# Reshaping a nanobody against YoeB

The target was the putative mRNA interferase YoeB from Bacteroidota.

Target sequence: MGKYSVELVGTSKEDLQKIHKSGNKAIIKKIEALFLELSEHPQTGTGKPERLKNLPDMWSRRLDKKNRLLYTISEDLVVVYVVSLQGHYDDK

Starting nanobody, numbered sequentially along the chain: QVQLQESGGGLVQPGGSLRLSCAASGTNSRLDYAGWYRQAPGKERELVASIMVLDIAEYAESVEGRFTISRDNVKNTLYLQMNSLKPEDTAMYYCRDEYSDSWGQGTQVTVSS

A model of the two together, with the target as the first chain:
């Protein structure tokens, strides 16, 4: 893991448990790679990192066509907070 | 490539305990997404326990509450603590690195009176 601690908040732990239990190895491997990227360079990498318009400190990464990983970055605490893994965010 | 070596198997009485270890070495050995599988004679290899990022673990229904998967990132080692062992747990146990699809050679667990 890199310099940022990655912490599960919101629904993210339950979301991860459901994904793990599903046995979908492809999405699990992608999540593992994304968590490493978040720990090292949370603003860049795979899954089209982007800020959400209506939640200015919230970031998104694509997991697949239906699912997103949502997270926030605390530069002061050097922590990435993963909030959700299965939510869609609609731009309003 | 990742090389995996299991240890800790043996003969144990019903109700007993064993702790299996799987040491990983070689290029890109991380055990970030890894699991324990078992195969009894005449049966297909089945997943026993799996662990992923931030120690999120899942277990086969037949072992839940009795087995615990864990890892030590300093030693680069995966563990399976097996308690309340039953004769039906008798099998060859294999460690797998799910990232690289690498397997160990296995360690035999025999639960017999």
């Amino acid at each position: 893991m890199g310099k940022y601690s990655v912490e599960l908040v919101g629904t993210s732990k339950e979301d991860l448990q459901k994904i793990h239990k599903s046995g979908n190895k492809a999405i699990i491997k992608k999540i593992e790679a994304l968590f490493l990227e978040l720990s090292e360079h949370p603003q860049t990498g795979t899954g089209k990192p982007e800020r959400l318009k209506n939640l200015p400190d919230m970031w998104s990464r694509r997991l697949d066509k239906k699912n997103r990983l949502l997270y926030t970055i605390s530069e002061d605490l050097v922590v990435v907070y993963v909030v959700s893994l299965q939510g869609h965010y609609d731009d309003k | 490539q990742v090389q995996l070596q299991e240890s800790g198997g043996g003969l144990v009485q019903p109700g007993g305990s064993l702790r299996l270890s799987c040491a990983a070495s070689g290029t890109n050995s991380r055990l970030d997404y890894a699991g324990w599988y078992r195969q009894a004679p005449g049966k297909e290899r089945e997943l026993v326990a799996s662990i992923m990022v931030l120690d999120i673990a899942e277990y086969a229904e037949s072992v839940e509450g009795r087995f615990t998967i864990s890892r030590d990132n300093v030693k680069n080692t995966l563990y399976l603590q097996m308690n309340s062992l039953k004769p039906e747990d008798t099998a060859m146990y294999y460690c797998r690195d799910e990232y690289s699809d690498s397997w160990g050679q296995g360690t035999q667990v025999t639960v017999s009176s």

None of these nanobodies was made or assayed; all structures and binding outcomes are predictions.

## 1. D32L, I51H and E98Q

The D32L, I51H and E98Q variant fell far short of the starting design in predicted binding. The binder's D32 had sat unfavorably near the target's E32, and its I51 had only grazed target H20. Its E98, in CDR3, had made a salt bridge to target K25 and a backbone hydrogen bond to K29. Losing that charge may have hurt, but the variant could not be placed reliably, and no single swap could be blamed.

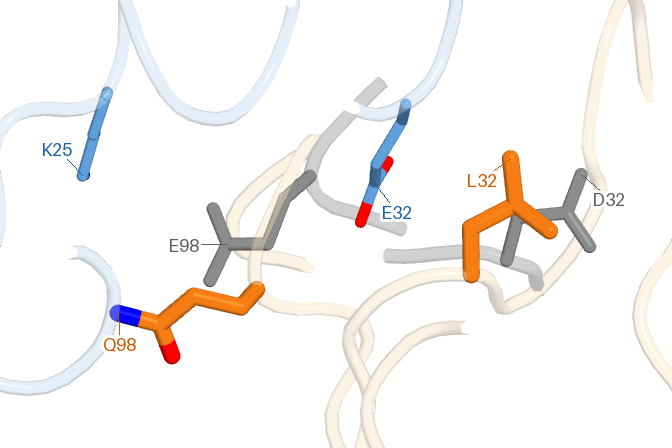
D32L and E98Q are shown with old side chains in gray, new ones in orange, and target K25 and E32 in blue. These views use one predicted model apiece and draw its polar contacts as dashes; the text follows the consensus of the predictions, so the two can differ.

## 2. Y33N, V53H and E98Y

Relative to the start, still the working design, Y33N, V53H and E98Y made a much poorer predicted binder. The binder's Y33 had rested on target I28, K29 and E32, and its V53 on target L16, E32 and F35. No convincing complex emerged. Polar replacements probably suited those partly greasy surfaces badly, though the acid at 98 was lost too.

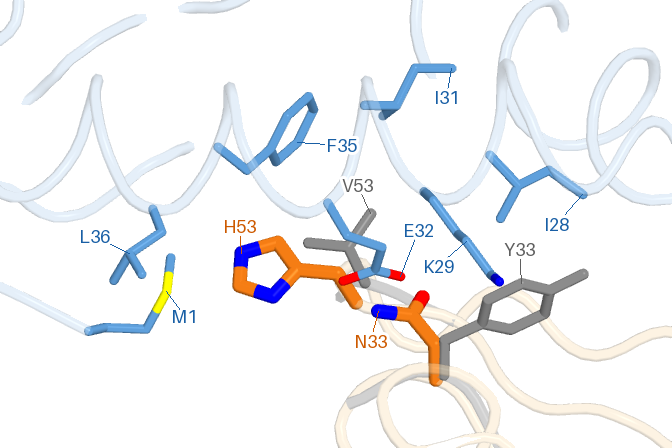
V53H and Y33N are overlaid on the earlier pose, near target I28, K29, E32 and F35.

## 3. E58L, E98R and Y99F

Together, E58L, E98R and Y99F were a large predicted setback. The binder's E58 had lain against target H20 and K21, and its Y99 against target K29. Arginine at 98 would bring a positive charge toward the target's K25, a plausible penalty, but the new arrangement was too uncertain to confirm it.

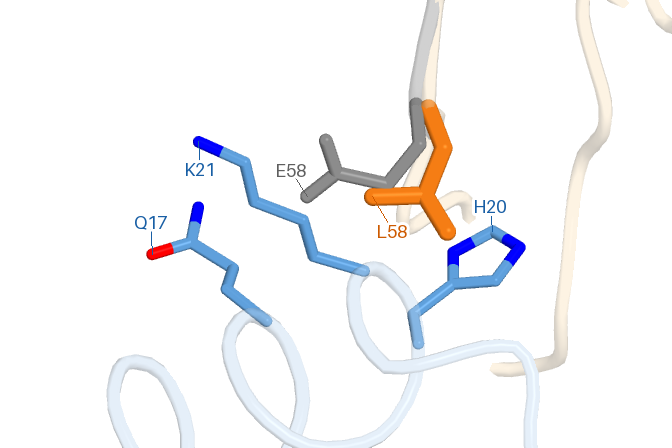
E58L is overlaid on the earlier pose, beside target Q17, H20 and K21.

## 4. M52F

The computed effect of M52F on binding was neutral, so methionine stayed. This CDR2 residue had touched the target's H20 and I28, and phenylalanine reached L16, I31 and E32 as well. Binder D101 gained a salt bridge to target K25, but binder Y33 slipped off target K29 and E32, and binder I56 lost its backbone hydrogen bond to target H20. The gains and losses apparently cancelled.

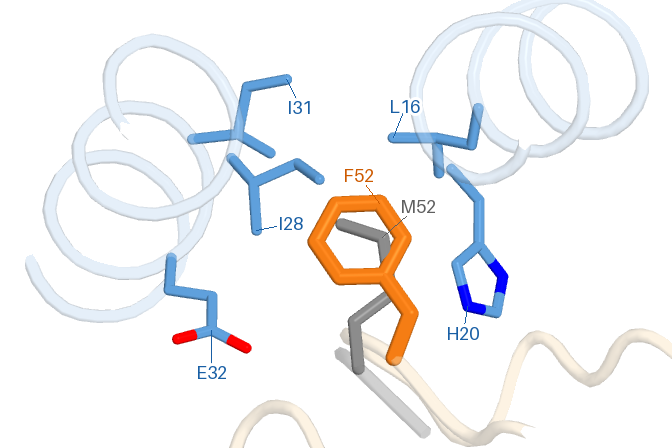
M52F is shown among target L16, H20, I28, I31 and E32.

## 5. Y99D

The Y99D variant badly underperformed the working design in predicted binding. The binder's tyrosine had leaned on the target's K29, and with aspartate there was no dependable binding mode. An acid beside a lysine looks attractive on paper, but much of a lysine is hydrocarbon, and the broad ring probably supplied packing that a short carboxylate could not replace.

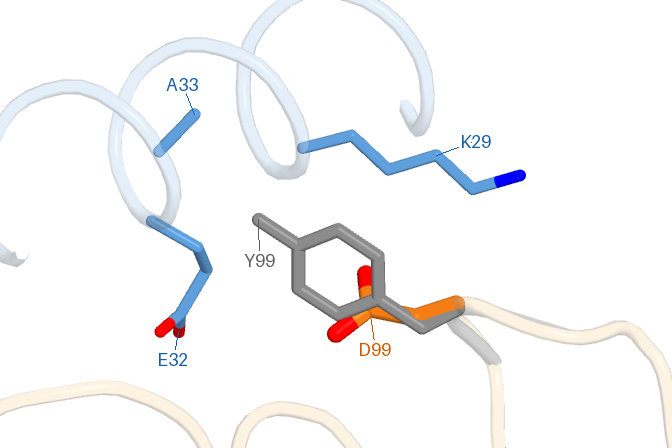
Y99D is overlaid on the earlier pose, near target K29, E32 and A33.

## 6. R30K, I56V and E58V

R30K, I56V and E58V made the nanobody a better predicted binder, and this became the working design. The pose shifted. Binder position 56 left the target's K13, L16, Q17 and H20 for the hydrophobic L8 and F35, while position 58 moved from target H20 and K21 to L16 and Q17. Binder R30 had only brushed target L36, and the lysine found no lasting partner.

The binder's Y33 gave up target K29 and E32 and, along with framework Y37, gained a hydrogen bond to target H20. Binder M52 now touched target E32, and binder D32 no longer sat near that like charge. The new seating may explain the gain, which could not be assigned to one swap.

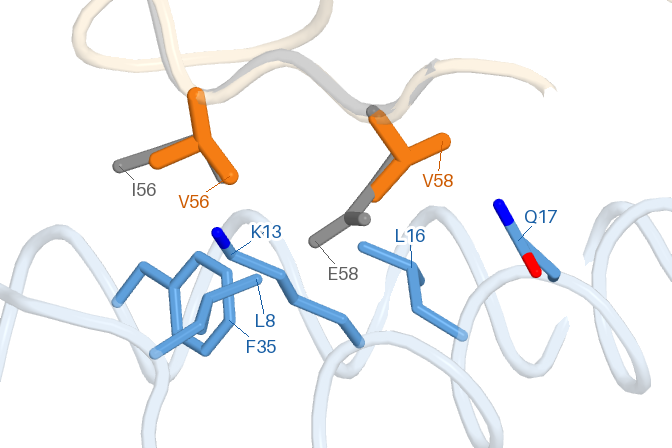
I56V and E58V are shown with the old binder overlaid on the new pose, near target L8, L16, Q17 and F35.

## 7. V58L

V58L was a predicted improvement and was carried forward. The binder's valine had touched the target's L16 and Q17; leucine kept both and added K13, a helical turn away. Its extra length presumably let it cover more of that helix face.

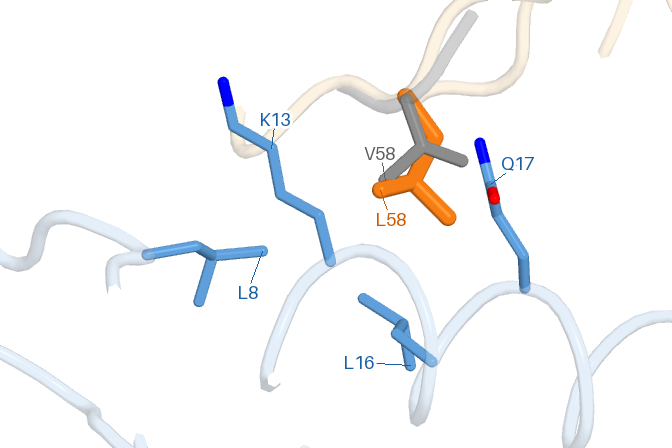
V58L is shown beside target L8, K13, L16 and Q17.

## 8. M52I, V56G and L58N

The modelled effect of M52I, V56G and L58N on binding was strongly negative. Binder M52 had covered target L16 and E32, V56 had covered target L8 and F35, and L58 had lain along the helix. The variant found no well-defined seat, probably because removing one side chain and making another polar stripped too much hydrophobic surface from CDR2.

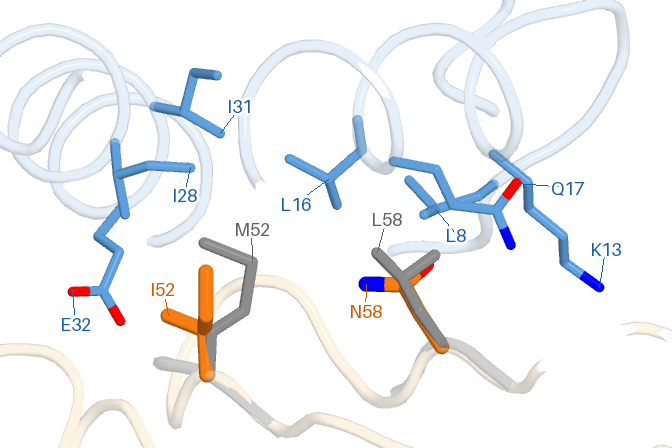
M52I and L58N are overlaid on the earlier pose, near target K13, L16, Q17 and E32.

## 9. M52F

In the shifted pose, the M52F variant's predicted binding paralleled that of the working design, and the swap was not kept. Methionine had touched the target's L16 and E32, whereas phenylalanine touched L16 and I28. It looked like an even trade between two sizeable hydrophobic side chains.

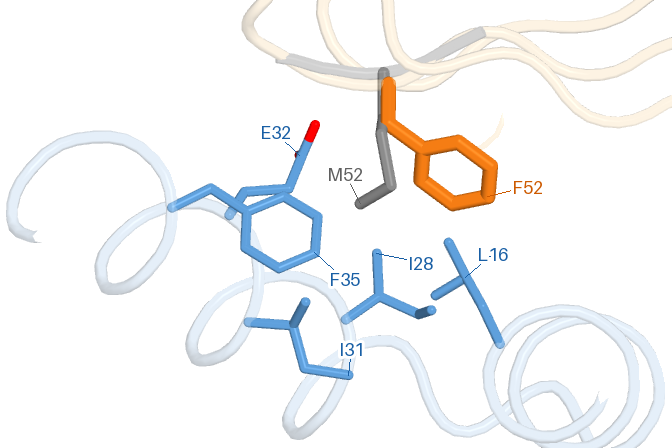
M52F is shown with target L16, I28, I31, E32 and F35.

## 10. S50N, M52F and V56I

Relative to the working design, S50N, M52F and V56I gave a better predicted binder, and all three were kept. Binder S50 had scarcely reached the target's H20, but asparagine lay against it and made a hydrogen bond. Binder F52 added target I28 to methionine's L16 and E32, and I56 held target L8 and F35 as valine had.

In exchange, binder L47 and E98 came off target H20, and binder Y59 lost a backbone hydrogen bond to target Q17. Since M52F alone had been neutral, the gain probably needed at least one of the other swaps.

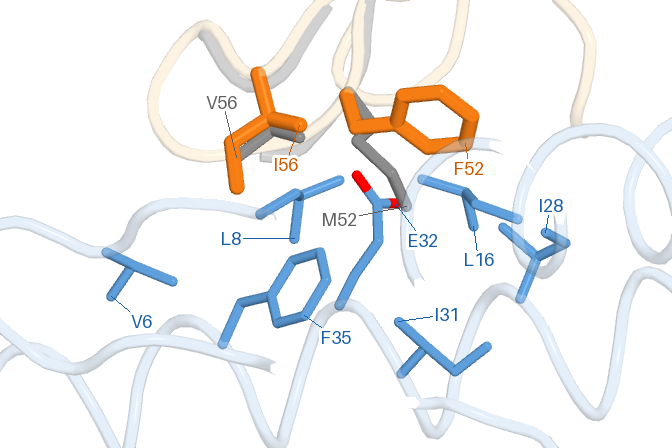
M52F and V56I are shown near target L8, L16, I28, E32 and F35.

## 11. V53T, I56M and D101G

V53T, I56M and D101G amounted to a severe computed setback. Binder V53 had touched target E32, F35 and L36; threonine lost L36 and the backbone hydrogen bond to E32. Methionine at 56 kept isoleucine's partners, while glycine at 101 removed the salt bridge to target K25. Despite new contacts elsewhere, binder N50 also let go of target H20, so the damage seemed spread across the interface.

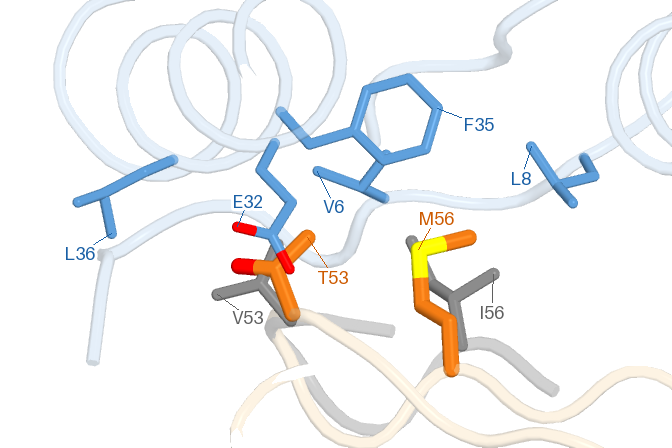
V53T and I56M are shown near target L8, E32, F35 and L36.

## 12. N50G, F52K and V53G

N50G, F52K and V53G had a sharply negative effect on predicted binding. The glycines removed side chains that had engaged the target's H20, F35 and L36, and lysine put a charge where a ring had met target L16 and I28. Any of these could have been costly, and no trustworthy pose remained to distinguish them.

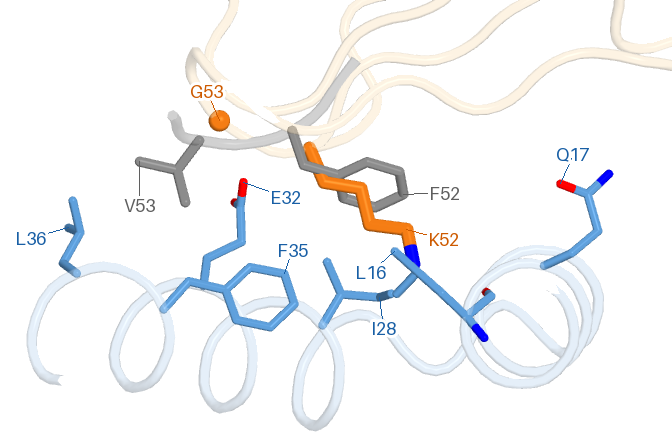
F52K and V53G are overlaid on the earlier pose, near target L16, I28, E32 and F35.

## 13. Y33F, L54F and E98W

The Y33F, L54F and E98W variant lagged far behind the working design in predicted binding. Phenylalanine at 33 lacked the hydroxyl that had presumably bonded to target H20. Binder L54 had nestled among target V6, F35, L36 and S39, and binder E98 had made a backbone hydrogen bond to target K25. The bulkier rings may not have fitted, but their placement was unresolved.

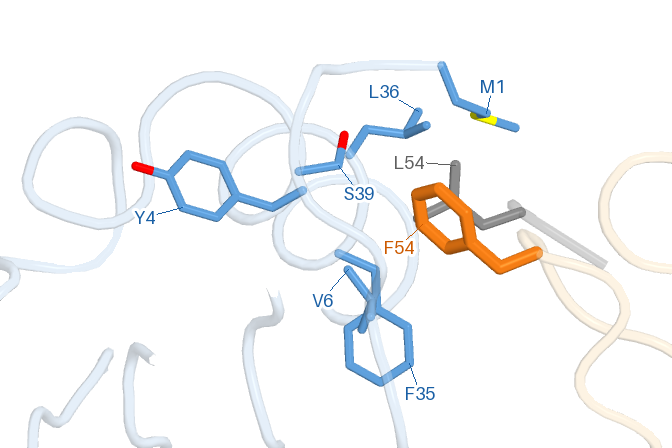
L54F is shown with target V6, F35, L36 and S39.

## 14. F52H

F52H made the nanobody a poorer predicted binder than the working design. Histidine kept the contacts with target L16, I28 and E32 and even added a hydrogen bond to E32. However, binder V53 lost its backbone bond to that glutamate, and binder N50 and Y99 lost packing against target H20 and I28, respectively. The site seemed to prefer a nonpolar side chain to a new polar bond.

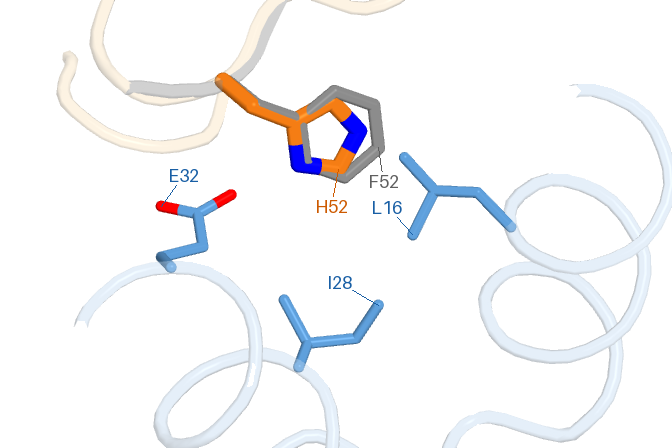
F52H is shown beside target L16, I28 and E32.

## 15. F52W, L54F and Y99W

The prediction for F52W, L54F and Y99W was a major setback. Binder W52 exchanged target E32 for I31, and binder F54 lost target V6 and S39. Binder W99 reached target K25 but gave up tyrosine's hydrogen bond to E32, and the backbone bond from binder V53 went too. The larger rings may have pried the loops away from that glutamate.

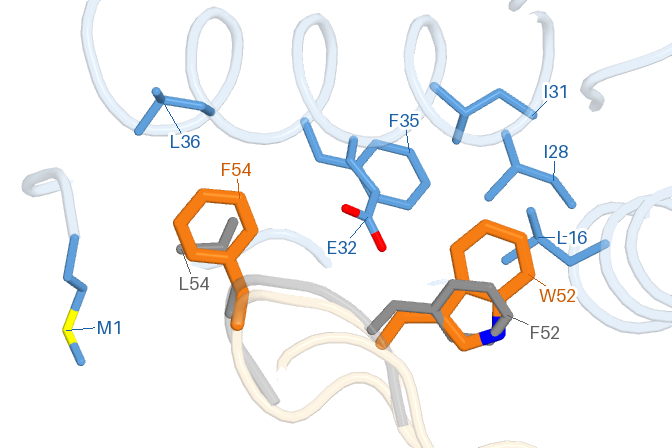
L54F and F52W are shown near target L16, I28, I31, F35 and L36.

## 16. V53F, I56L and E98Y

The expected effect of V53F, I56L and E98Y on binding was heavily negative. Binder V53 and I56 had both pressed against the target's F35, while binder E98 had bonded to target K25. Crowding around F35 was a reasonable guess, but the modelled complex was too doubtful to show new contacts.

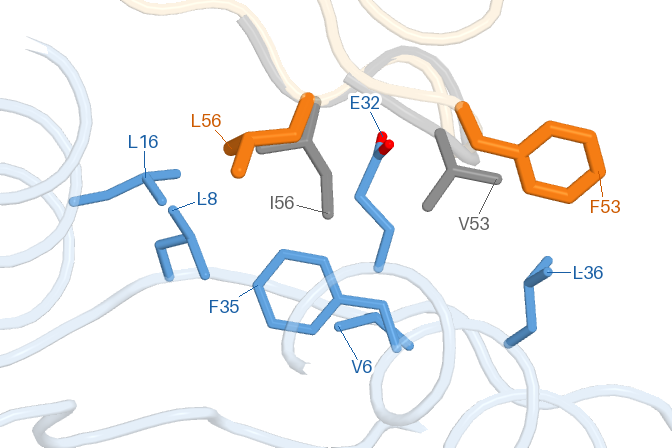
V53F and I56L are overlaid on the earlier pose, near target L8, E32, F35 and L36.

## 17. V53H

The V53H variant greatly underperformed the working design in predicted binding. Histidine preserved both the backbone hydrogen bond and the packing with target E32, but lost valine's contacts with target F35 and L36. As a lone swap, it suggested that this hydrophobic contact mattered and that the backbone bond could not make up for it.

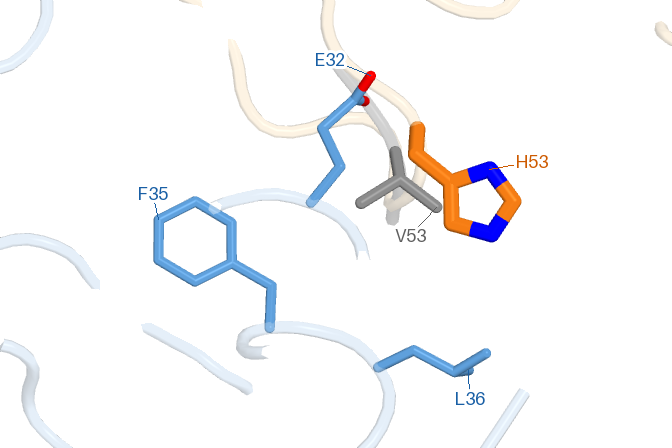
V53H is shown beside target E32, F35 and L36.

## The best design and what YoeB wants

Design 10 was the best overall, with a confidently modelled interface and far better predicted binding than the start. It carried R30K, S50N, M52F and E58L, position 56 having returned to isoleucine.

Final sequence: QVQLQESGGGLVQPGGSLRLSCAASGTNSKLDYAGWYRQAPGKERELVANIFVLDIALYAESVEGRFTISRDNVKNTLYLQMNSLKPEDTAMYYCRDEYSDSWGQGTQVTVSS

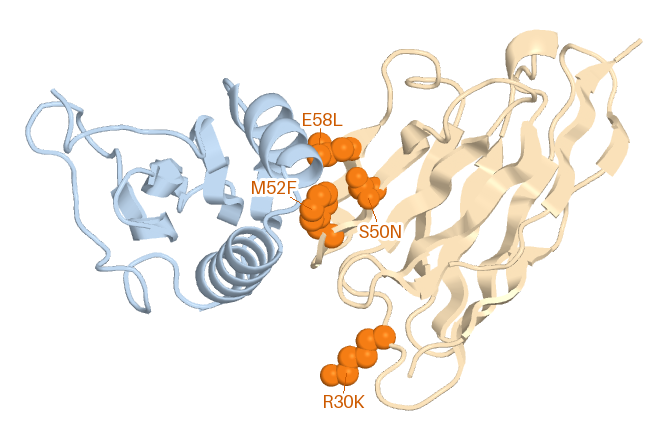
The whole final complex is shown with the target in pale blue, the binder in pale orange, and side chains that differ from the start as orange spheres.

The predictions favored a hydrophobic CDR2 with carefully sized side chains. Valine at 53 and leucine at 54 covered the target's F35 and L36, isoleucine at 56 met target L8 and F35, and leucine at 58 outdid valine along target K13, L16 and Q17. At 52, against target L16, phenylalanine and methionine served about equally.

Polar contacts bordered that patch in the favored model. The binder's Y33, Y37 and N50 hydrogen-bonded to target H20, and its E98 and D101 held target K25 by a backbone bond and a salt bridge. Its Y99 lay on target I28 and K29 and, with the backbone bond at 53, secured target E32.

The clearest predicted things to avoid were histidine at binder positions 52 or 53 and aspartate at 99. Glycines in CDR2, larger rings at 52 to 54, and loss of the acids at 98 or 101 also accompanied poor predictions, though only in combination with other swaps.